A phenylalanine on the target's N-terminal helix is the landmark of this site, within reach of all three binding loops of the starting nanobody. The target is a DUF2642 domain-containing protein from Paenibacillaceae, and the site spans that helix and a neighbouring β-strand.

Target sequence: MDFSEILATFIGRTVEIIQTNQFLQGQLRSATDGFITVEVVSSNYIPTSQVVTVLNESISFVRILPL

Starting nanobody: EVQLQASGGGLVQAGGSLRLSCAASGRTGSIFLSAWFRQAPGKEREFVTAINLLEGNTSYTDSVKGRFTISRDNAKNTVYLEMNSLKPEDTAVYYCATLFKDGDDIVIPRGQNFYWGQGTQVTVSS

This is the structural model for those sequences.
Amino acid sequence: MDFSEILATFIGRTVEIIQTNQFLQGQLRSATDGFITVEVVSSNYIPTSQVVTVLNESISFVRILPL
Amino acid sequence: EVQLQASGGGLVQAGGSLRLSCAASGRTGSIFLSAWFRQAPGKEREFVTAINLLEGNTSYTDSVKGRFTISRDNAKNTVYLEMNSLKPEDTAVYYCATLFKDGDDIVIPRGQNFYWGQGTQVTVSS
Repeated sequence: MDFSEILATFIGRTVEIIQTNQFLQGQLRSATDGFITVEVVSSNYIPTSQVVTVLNESISFVRILPL
Repeated sequence: EVQLQASGGGLVQAGGSLRLSCAASGRTGSIFLSAWFRQAPGKEREFVTAINLLEGNTSYTDSVKGRFTISRDNAKNTVYLEMNSLKPEDTAVYYCATLFKDGDDIVIPRGQNFYWGQGTQVTVSS
């Protein structure tokens, strides 16, 4: 059972994706071999969302936020 | 720390059934995922099945789909593996393994950090 298979059990949860020089927070949408996708809400004034693709190799760890 | 006690192995004829148990005891954080792995003689340990104890989702390796079922009893801190339609290639030492959260903090590193229990032998004769 690899990293992406573990993450796939948390699809729908809010996650923090910790990368070398940055992090990304959003709802985990998919986890596949090689990359994950995260839906990020980008604005408090006019809420918009976009799905961001993150390569697994760029990730140090993922934090699953409490409900 | 945590102790994992795997049991229920034995000798069974092909086509038969067995139920394995993995009882967890002790404390150091909370278990959020339980898994079964197996290792046949001369082979590397391979993934069999897992259950996410927070979300309820399950995962199975292809060779056991439809034959094996993972389940849990949260009151007993026990995870089960029900094995049906057993084949000689299922012969292996079966290990239960866990991932922990630290309080409410679930961190999943790109590398795996499973905690392993002792194995139980399953032997399927033809």

Residues are numbered sequentially along each chain, not by an antibody scheme. The landmark is target Phe10. Every edit is to the nanobody, and each design is built on and compared with the best so far, the incumbent. All structures and outcomes here are computed rather than measured, so real binding may differ.

What happens with A50P in CDR2, plus D104Y and I108G in CDR3?

Result: Computed binding goes down sharply, and no reliable pose emerges. In the incumbent, Ala50 rests on target Met1 and Asp104 only grazes target Pro66. Ile108 nestles among the target's Phe3, Ile6, Leu7, Phe10 and Ile64, while its backbone hydrogen-bonds to target Val62. Glycine would leave that hydrophobic pocket empty, but any of the three edits could contribute.

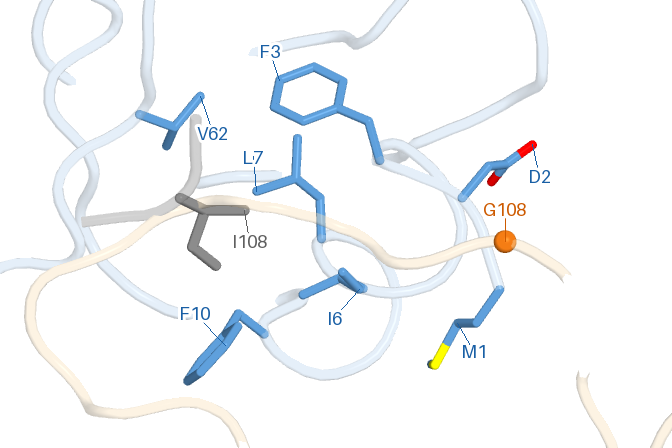
I108G laid onto the earlier pose near target Phe3, Ile6, Leu7 and Phe10, with the old side chain gray, the new residue orange and the target blue. In every panel, a dashed line is a polar contact in that particular model; the description keeps to bonds found in a majority of the models.

How does I108W fare alone?

Result: It is predicted to be severely damaging, leaving no trustworthy pose. Tryptophan is hydrophobic like isoleucine, but its broad, rigid rings probably cannot fit the space between the target's helix and strand.

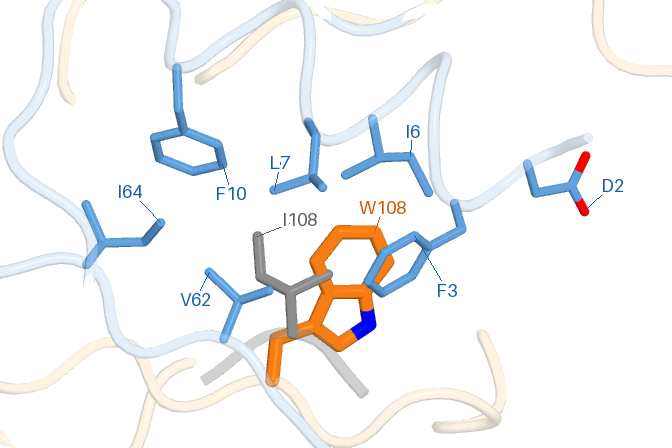
I108W among target Phe3, Ile6, Leu7, Phe10 and Ile64.

What does E55A do in CDR2?

Result: The design is far less likely to bind, by the model. Glu55 lies against target Phe10 and Arg13, forming a salt bridge with the arginine. Alanine is probably too short to replace these contacts, though there is no dependable pose to inspect.

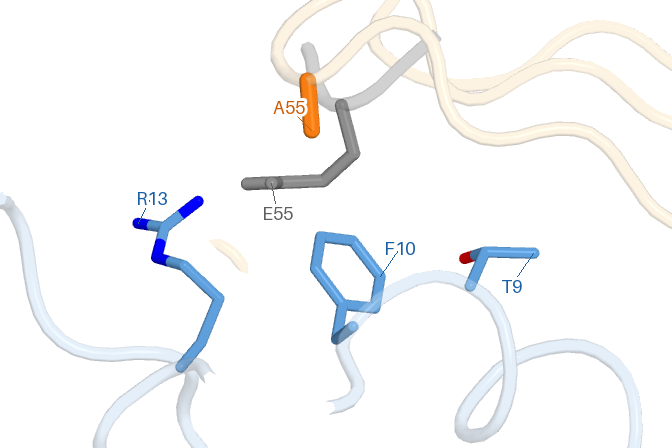
E55A beside target Thr9, Phe10 and Arg13.

What follows from I108R in CDR3?

Result: The modelled interaction gets much weaker, and the nanobody cannot be placed with confidence. Arginine would bring a charge into the greasy pocket that isoleucine fills, and burying it there is probably costly.

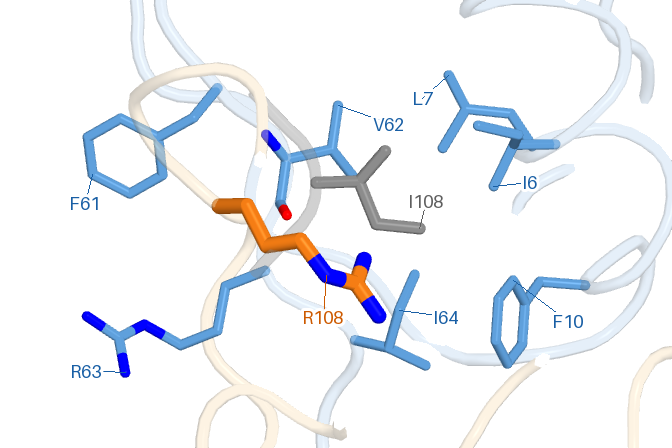
I108R laid onto the earlier pose near target Ile6, Leu7, Phe10 and Ile64.

How does the charge reversal E55R compare?

Result: It is predicted to be tolerated, and the incumbent stays. The salt bridge to target Arg13 disappears, but Arg55 still leans on target Phe10 and hydrogen-bonds to the backbone of target Thr9 and Ile11. A long side chain with other polar contacts can apparently stand in for glutamate.

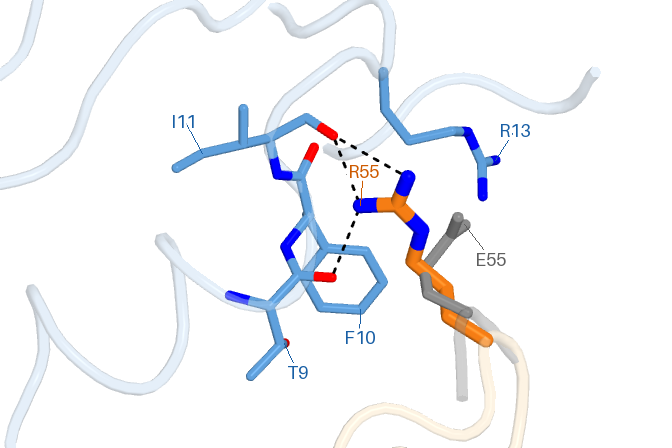
E55R with target Thr9, Phe10, Ile11 and Arg13.

What about S30E in CDR1 together with D105E in CDR3?

Result: Computed binding is about level, so neither edit is kept. Position 30 makes no lasting target contact with either residue. Glu105 preserves the aspartate's salt bridge to target Arg63 and adds packing against it, while framework Phe37 reaches target Met1. The added contacts bring no evident benefit.

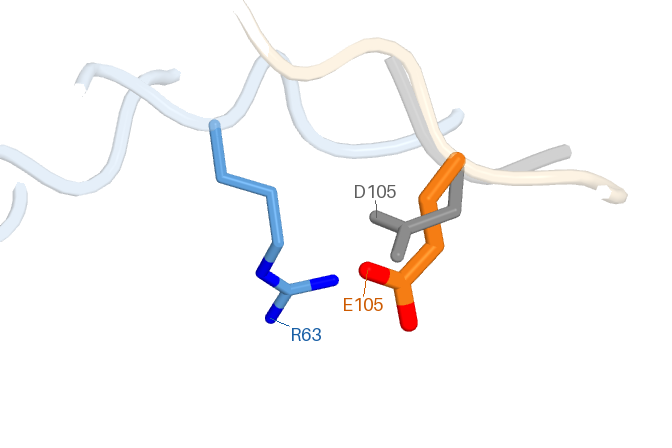
D105E beside target Arg63.

How do N52T in CDR2 and I108T in CDR3 fare together?

Result: The pair is predicted to be very damaging, with no credible pose. Asn52 hydrogen-bonds to target Thr9 and lies against it and Phe10, contacts that threonine may not reproduce. At 108, threonine keeps isoleucine's branching but is smaller and brings a hydroxyl into the pocket. Either edit could be responsible.

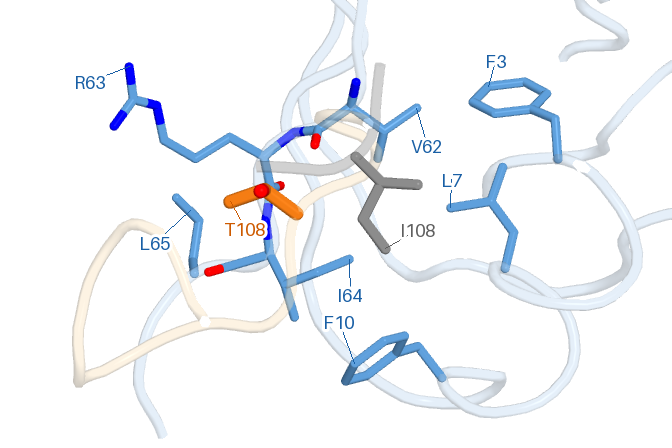
I108T laid onto the earlier pose near target Phe3, Leu7, Phe10 and Ile64.

What comes of T58S in CDR2, with D104G and V107I in CDR3?

Result: Computed binding goes up, and this design becomes the incumbent with all three edits. Valine at 107 rests on target Phe61, and the larger isoleucine also reaches target Arg63, although Ile108 loses its contact with target Phe10. Neither Ser58 nor Gly104 holds a steady contact. Better coverage of the strand could explain the gain, as could a loop relaxed by glycine.

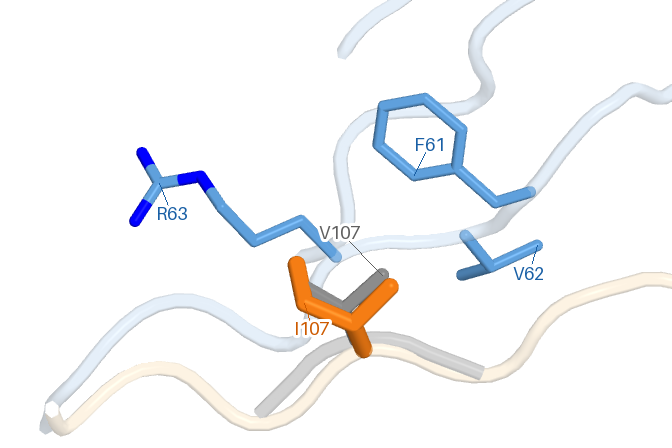
V107I over target Phe61, Val62 and Arg63.

What is the effect of I106L in CDR3?

Result: The modelled interaction gets far weaker. Like isoleucine, leucine touches target Phe10 and Ile64 and keeps the backbone hydrogen bond to Ile64, and nanobody Arg110 even gains contact with target Phe3. The contacts do not explain the drop. Perhaps isoleucine's β-branching better supports the extended backbone needed for strand pairing.

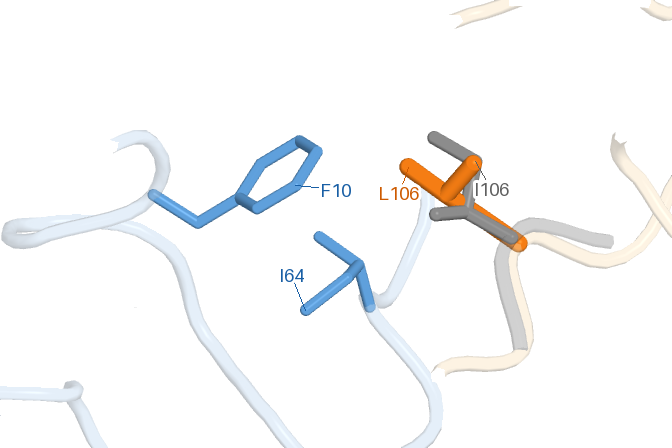
I106L against target Phe10 and Ile64.

How does E55V perform in CDR2?

Result: Computed binding goes down. Valine loses glutamate's salt bridge and its contact with target Phe10, and merely brushes target Arg13. Nanobody Phe114 picks up target Met1, apparently without making up for the loss.

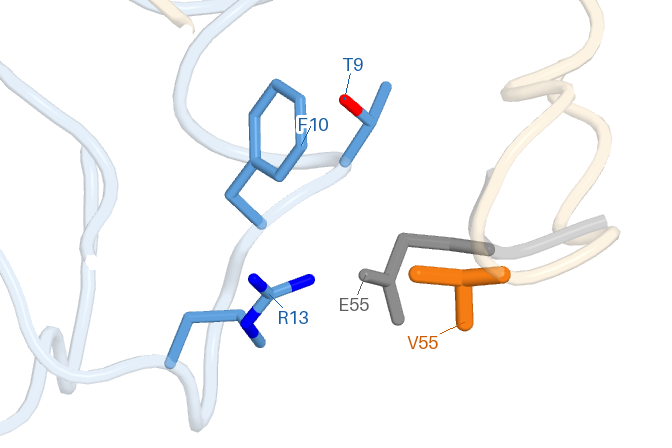
E55V near target Thr9, Phe10 and Arg13.

And E55L at the same position?

Result: This design is less likely to bind than the incumbent, by the model. Leucine keeps the contact with target Phe10 but gives up Arg13. Since glutamate and arginine both serve, while alanine, valine and leucine fall short, the position seems to need length and a polar tip.

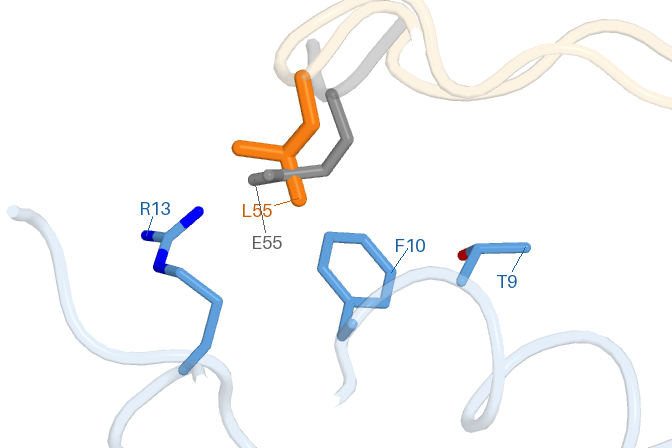
E55L near target Thr9, Phe10 and Arg13.

What does Q112P do in CDR3?

Result: It is predicted to be advantageous and joins the incumbent. Glutamine's hydrogen bond to the backbone of target Met1 gives way to proline resting on target Ile6. Nanobody Arg110 loses its backbone hydrogen bond with target Ser60 but gains packing on target Phe3 and Ile59, and Phe114 meets target Met1. Proline probably suits this hydrophobic helix face and may also stiffen the loop.

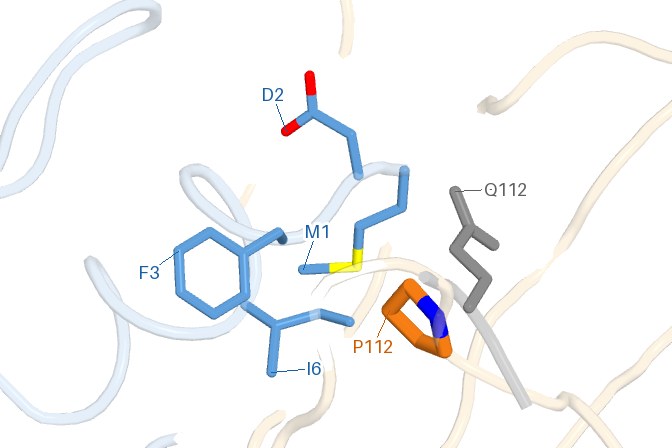
Q112P beside target Met1, Asp2, Phe3 and Ile6.

What happens with N52M in CDR2?

Result: Computed binding falls steeply, and no convincing pose remains. Methionine is longer than asparagine and cannot donate a hydrogen bond to target Thr9. The snug spot beside target Thr9 and Phe10 appears to call for asparagine's compact amide.

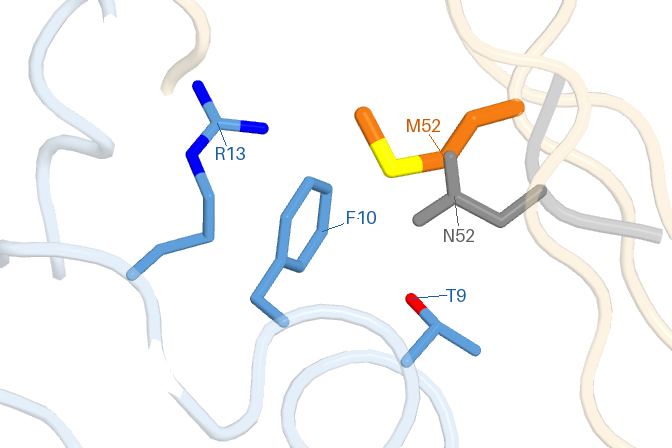
N52M near target Thr9, Phe10 and Arg13.

How do N57S in CDR2 and P109N in CDR3 work out?

Result: Together they are predicted to be strongly damaging. Ser57 keeps asparagine's hydrogen bond to the backbone of target Thr9 but no longer packs against that residue. Asn109, like the proline, only skims target Phe3, Ser60 and Phe61. Pro112 loses target Ile6, while Phe37 and Ile108 gain target Met1 and Ile64 respectively. Lost packing or a looser CDR3 might be the cause, and the edits cannot be separated.

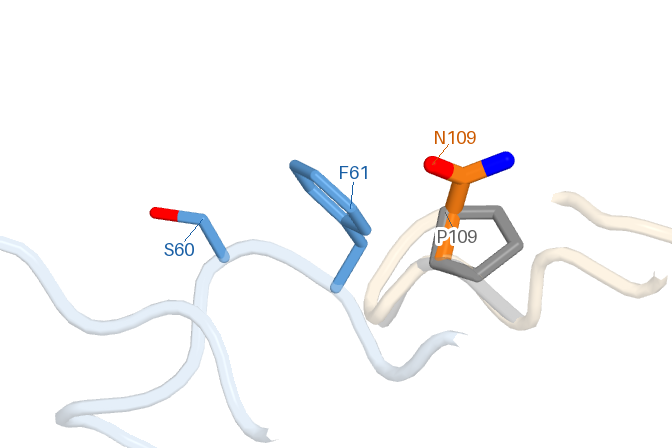
P109N near target Ser60 and Phe61.

What does I107F change in CDR3?

Result: It is predicted to be tolerated, with no advantage over the incumbent, which stays. Phenylalanine covers target Phe61 and Arg63 as isoleucine does, though nanobody Asp105 stops packing against Arg63. This face of the strand seems open enough for hydrophobic side chains of different sizes.

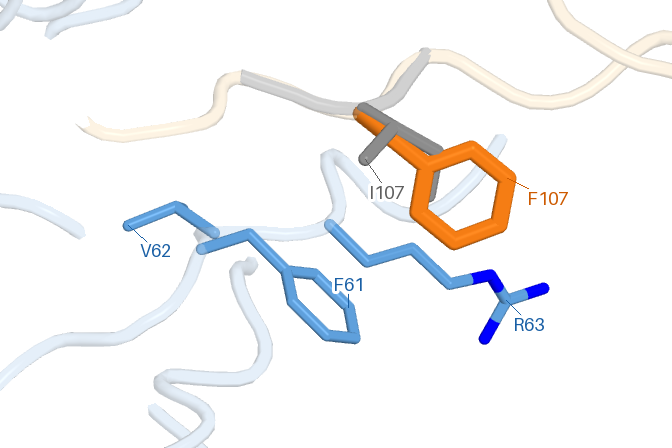
I107F over target Phe61, Val62 and Arg63.

What about D105E combined with N113K in CDR3?

Result: The modelled interaction gets stronger, and both edits enter the incumbent. Glu105 keeps the salt bridge to target Arg63 without the aspartate's packing, and position 113 has no steady contact before or after. Nanobody Leu33, Phe47 and Ala50 leave target Met1, while Leu33, Phe37 and Phe47 settle on target Ile6, Asp2 and Glu5 respectively. This reseating on the helix may help. D105E made no difference alongside S30E, but that was on another background, so neither edit can take the credit.

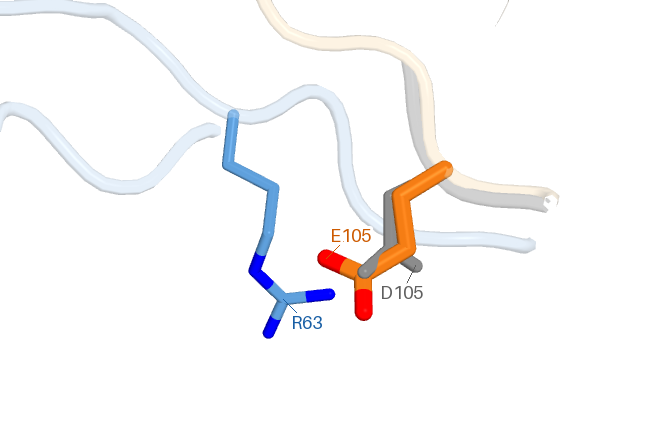
D105E with target Arg63.

How do L33W in CDR1 and P109I in CDR3 fare?

Result: The design is much less likely to bind, by the model. The pose shifts, and Trp33 loses leucine's contact with target Ile6. Ile109 presses on target Ile6, Leu7 and Ile64, residues that line the pocket for Ile108, whereas proline stays at the margin. Nanobody Ser59, Ile106 and Arg110 lose contacts with target Glu5, Phe10 and Ile59 respectively. Either larger side chain could be forcing the rearrangement.

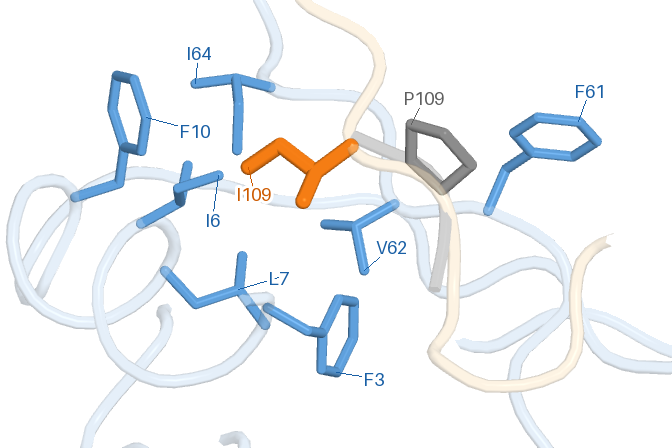
P109I near target Ile6, Leu7, Phe10 and Ile64.

What results from S58R in CDR2 with R110F in CDR3?

Result: Computed binding goes down, so the incumbent stands. Ser58 only grazes target Thr9, and Arg58 finds no steady partner. Arg110 lies against target Phe3, Glu57 and Ile59 and hydrogen-bonds to the backbone of target Asn56 and Ile59, but phenylalanine retains only Phe3. Nanobody Leu33, Phe47 and Ala50 also return to target Met1, and the newer helix contacts vanish. The lost hydrogen bonds are a plausible cause, though R110F is not tested alone.

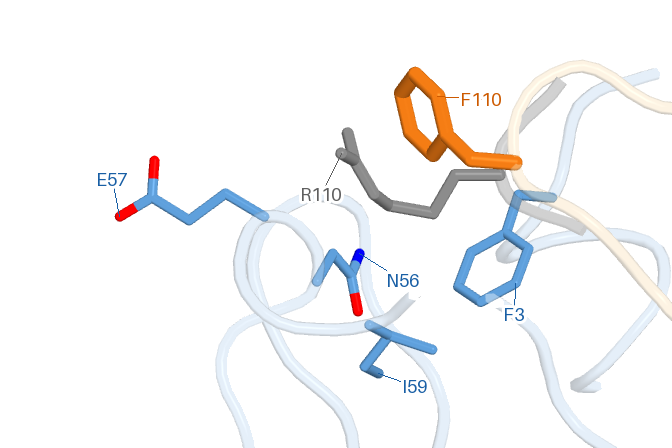
R110F near target Phe3, Asn56, Glu57 and Ile59.

The best design overall carries T58S, D104G, D105E, V107I, Q112P and N113K. It has a confidently modelled interface and is far more likely to bind than the starting nanobody, by the model.

Final sequence: EVQLQASGGGLVQAGGSLRLSCAASGRTGSIFLSAWFRQAPGKEREFVTAINLLEGNSSYTDSVKGRFTISRDNAKNTVYLEMNSLKPEDTAVYYCATLFKDGGEIIIPRGPKFYWGQGTQVTVSS

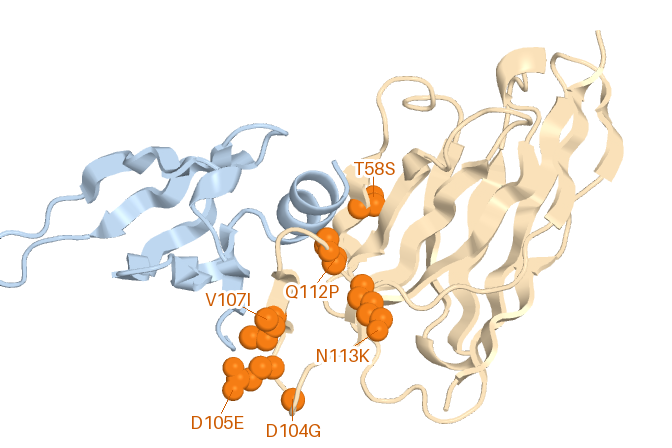
The whole final complex, with the target pale blue, the nanobody pale orange and side chains that differ from the start as orange spheres.

For this target, the predictions favor a CDR3 that pairs its backbone with the strand at target Val62 and Ile64 and sets isoleucines at 106 and 108 against the hydrophobic surface around target Phe10. Beside them, they favor an acidic residue at 105 facing target Arg63, a hydrophobic one at 107 over target Phe61, and proline at 112 on target Ile6. Pro109, Arg110 and Leu33 are worth keeping, although each is changed only alongside another edit. In CDR2, the preference is for asparagine at 52 and probably 57 against target Thr9, and a long side chain with a polar tip at 55, near target Arg13.

The predictions argue against bulky or charged residues at 108, and probably small or polar ones too. They also disfavor leucine at 106, methionine at 52, and short or purely hydrophobic side chains at 55.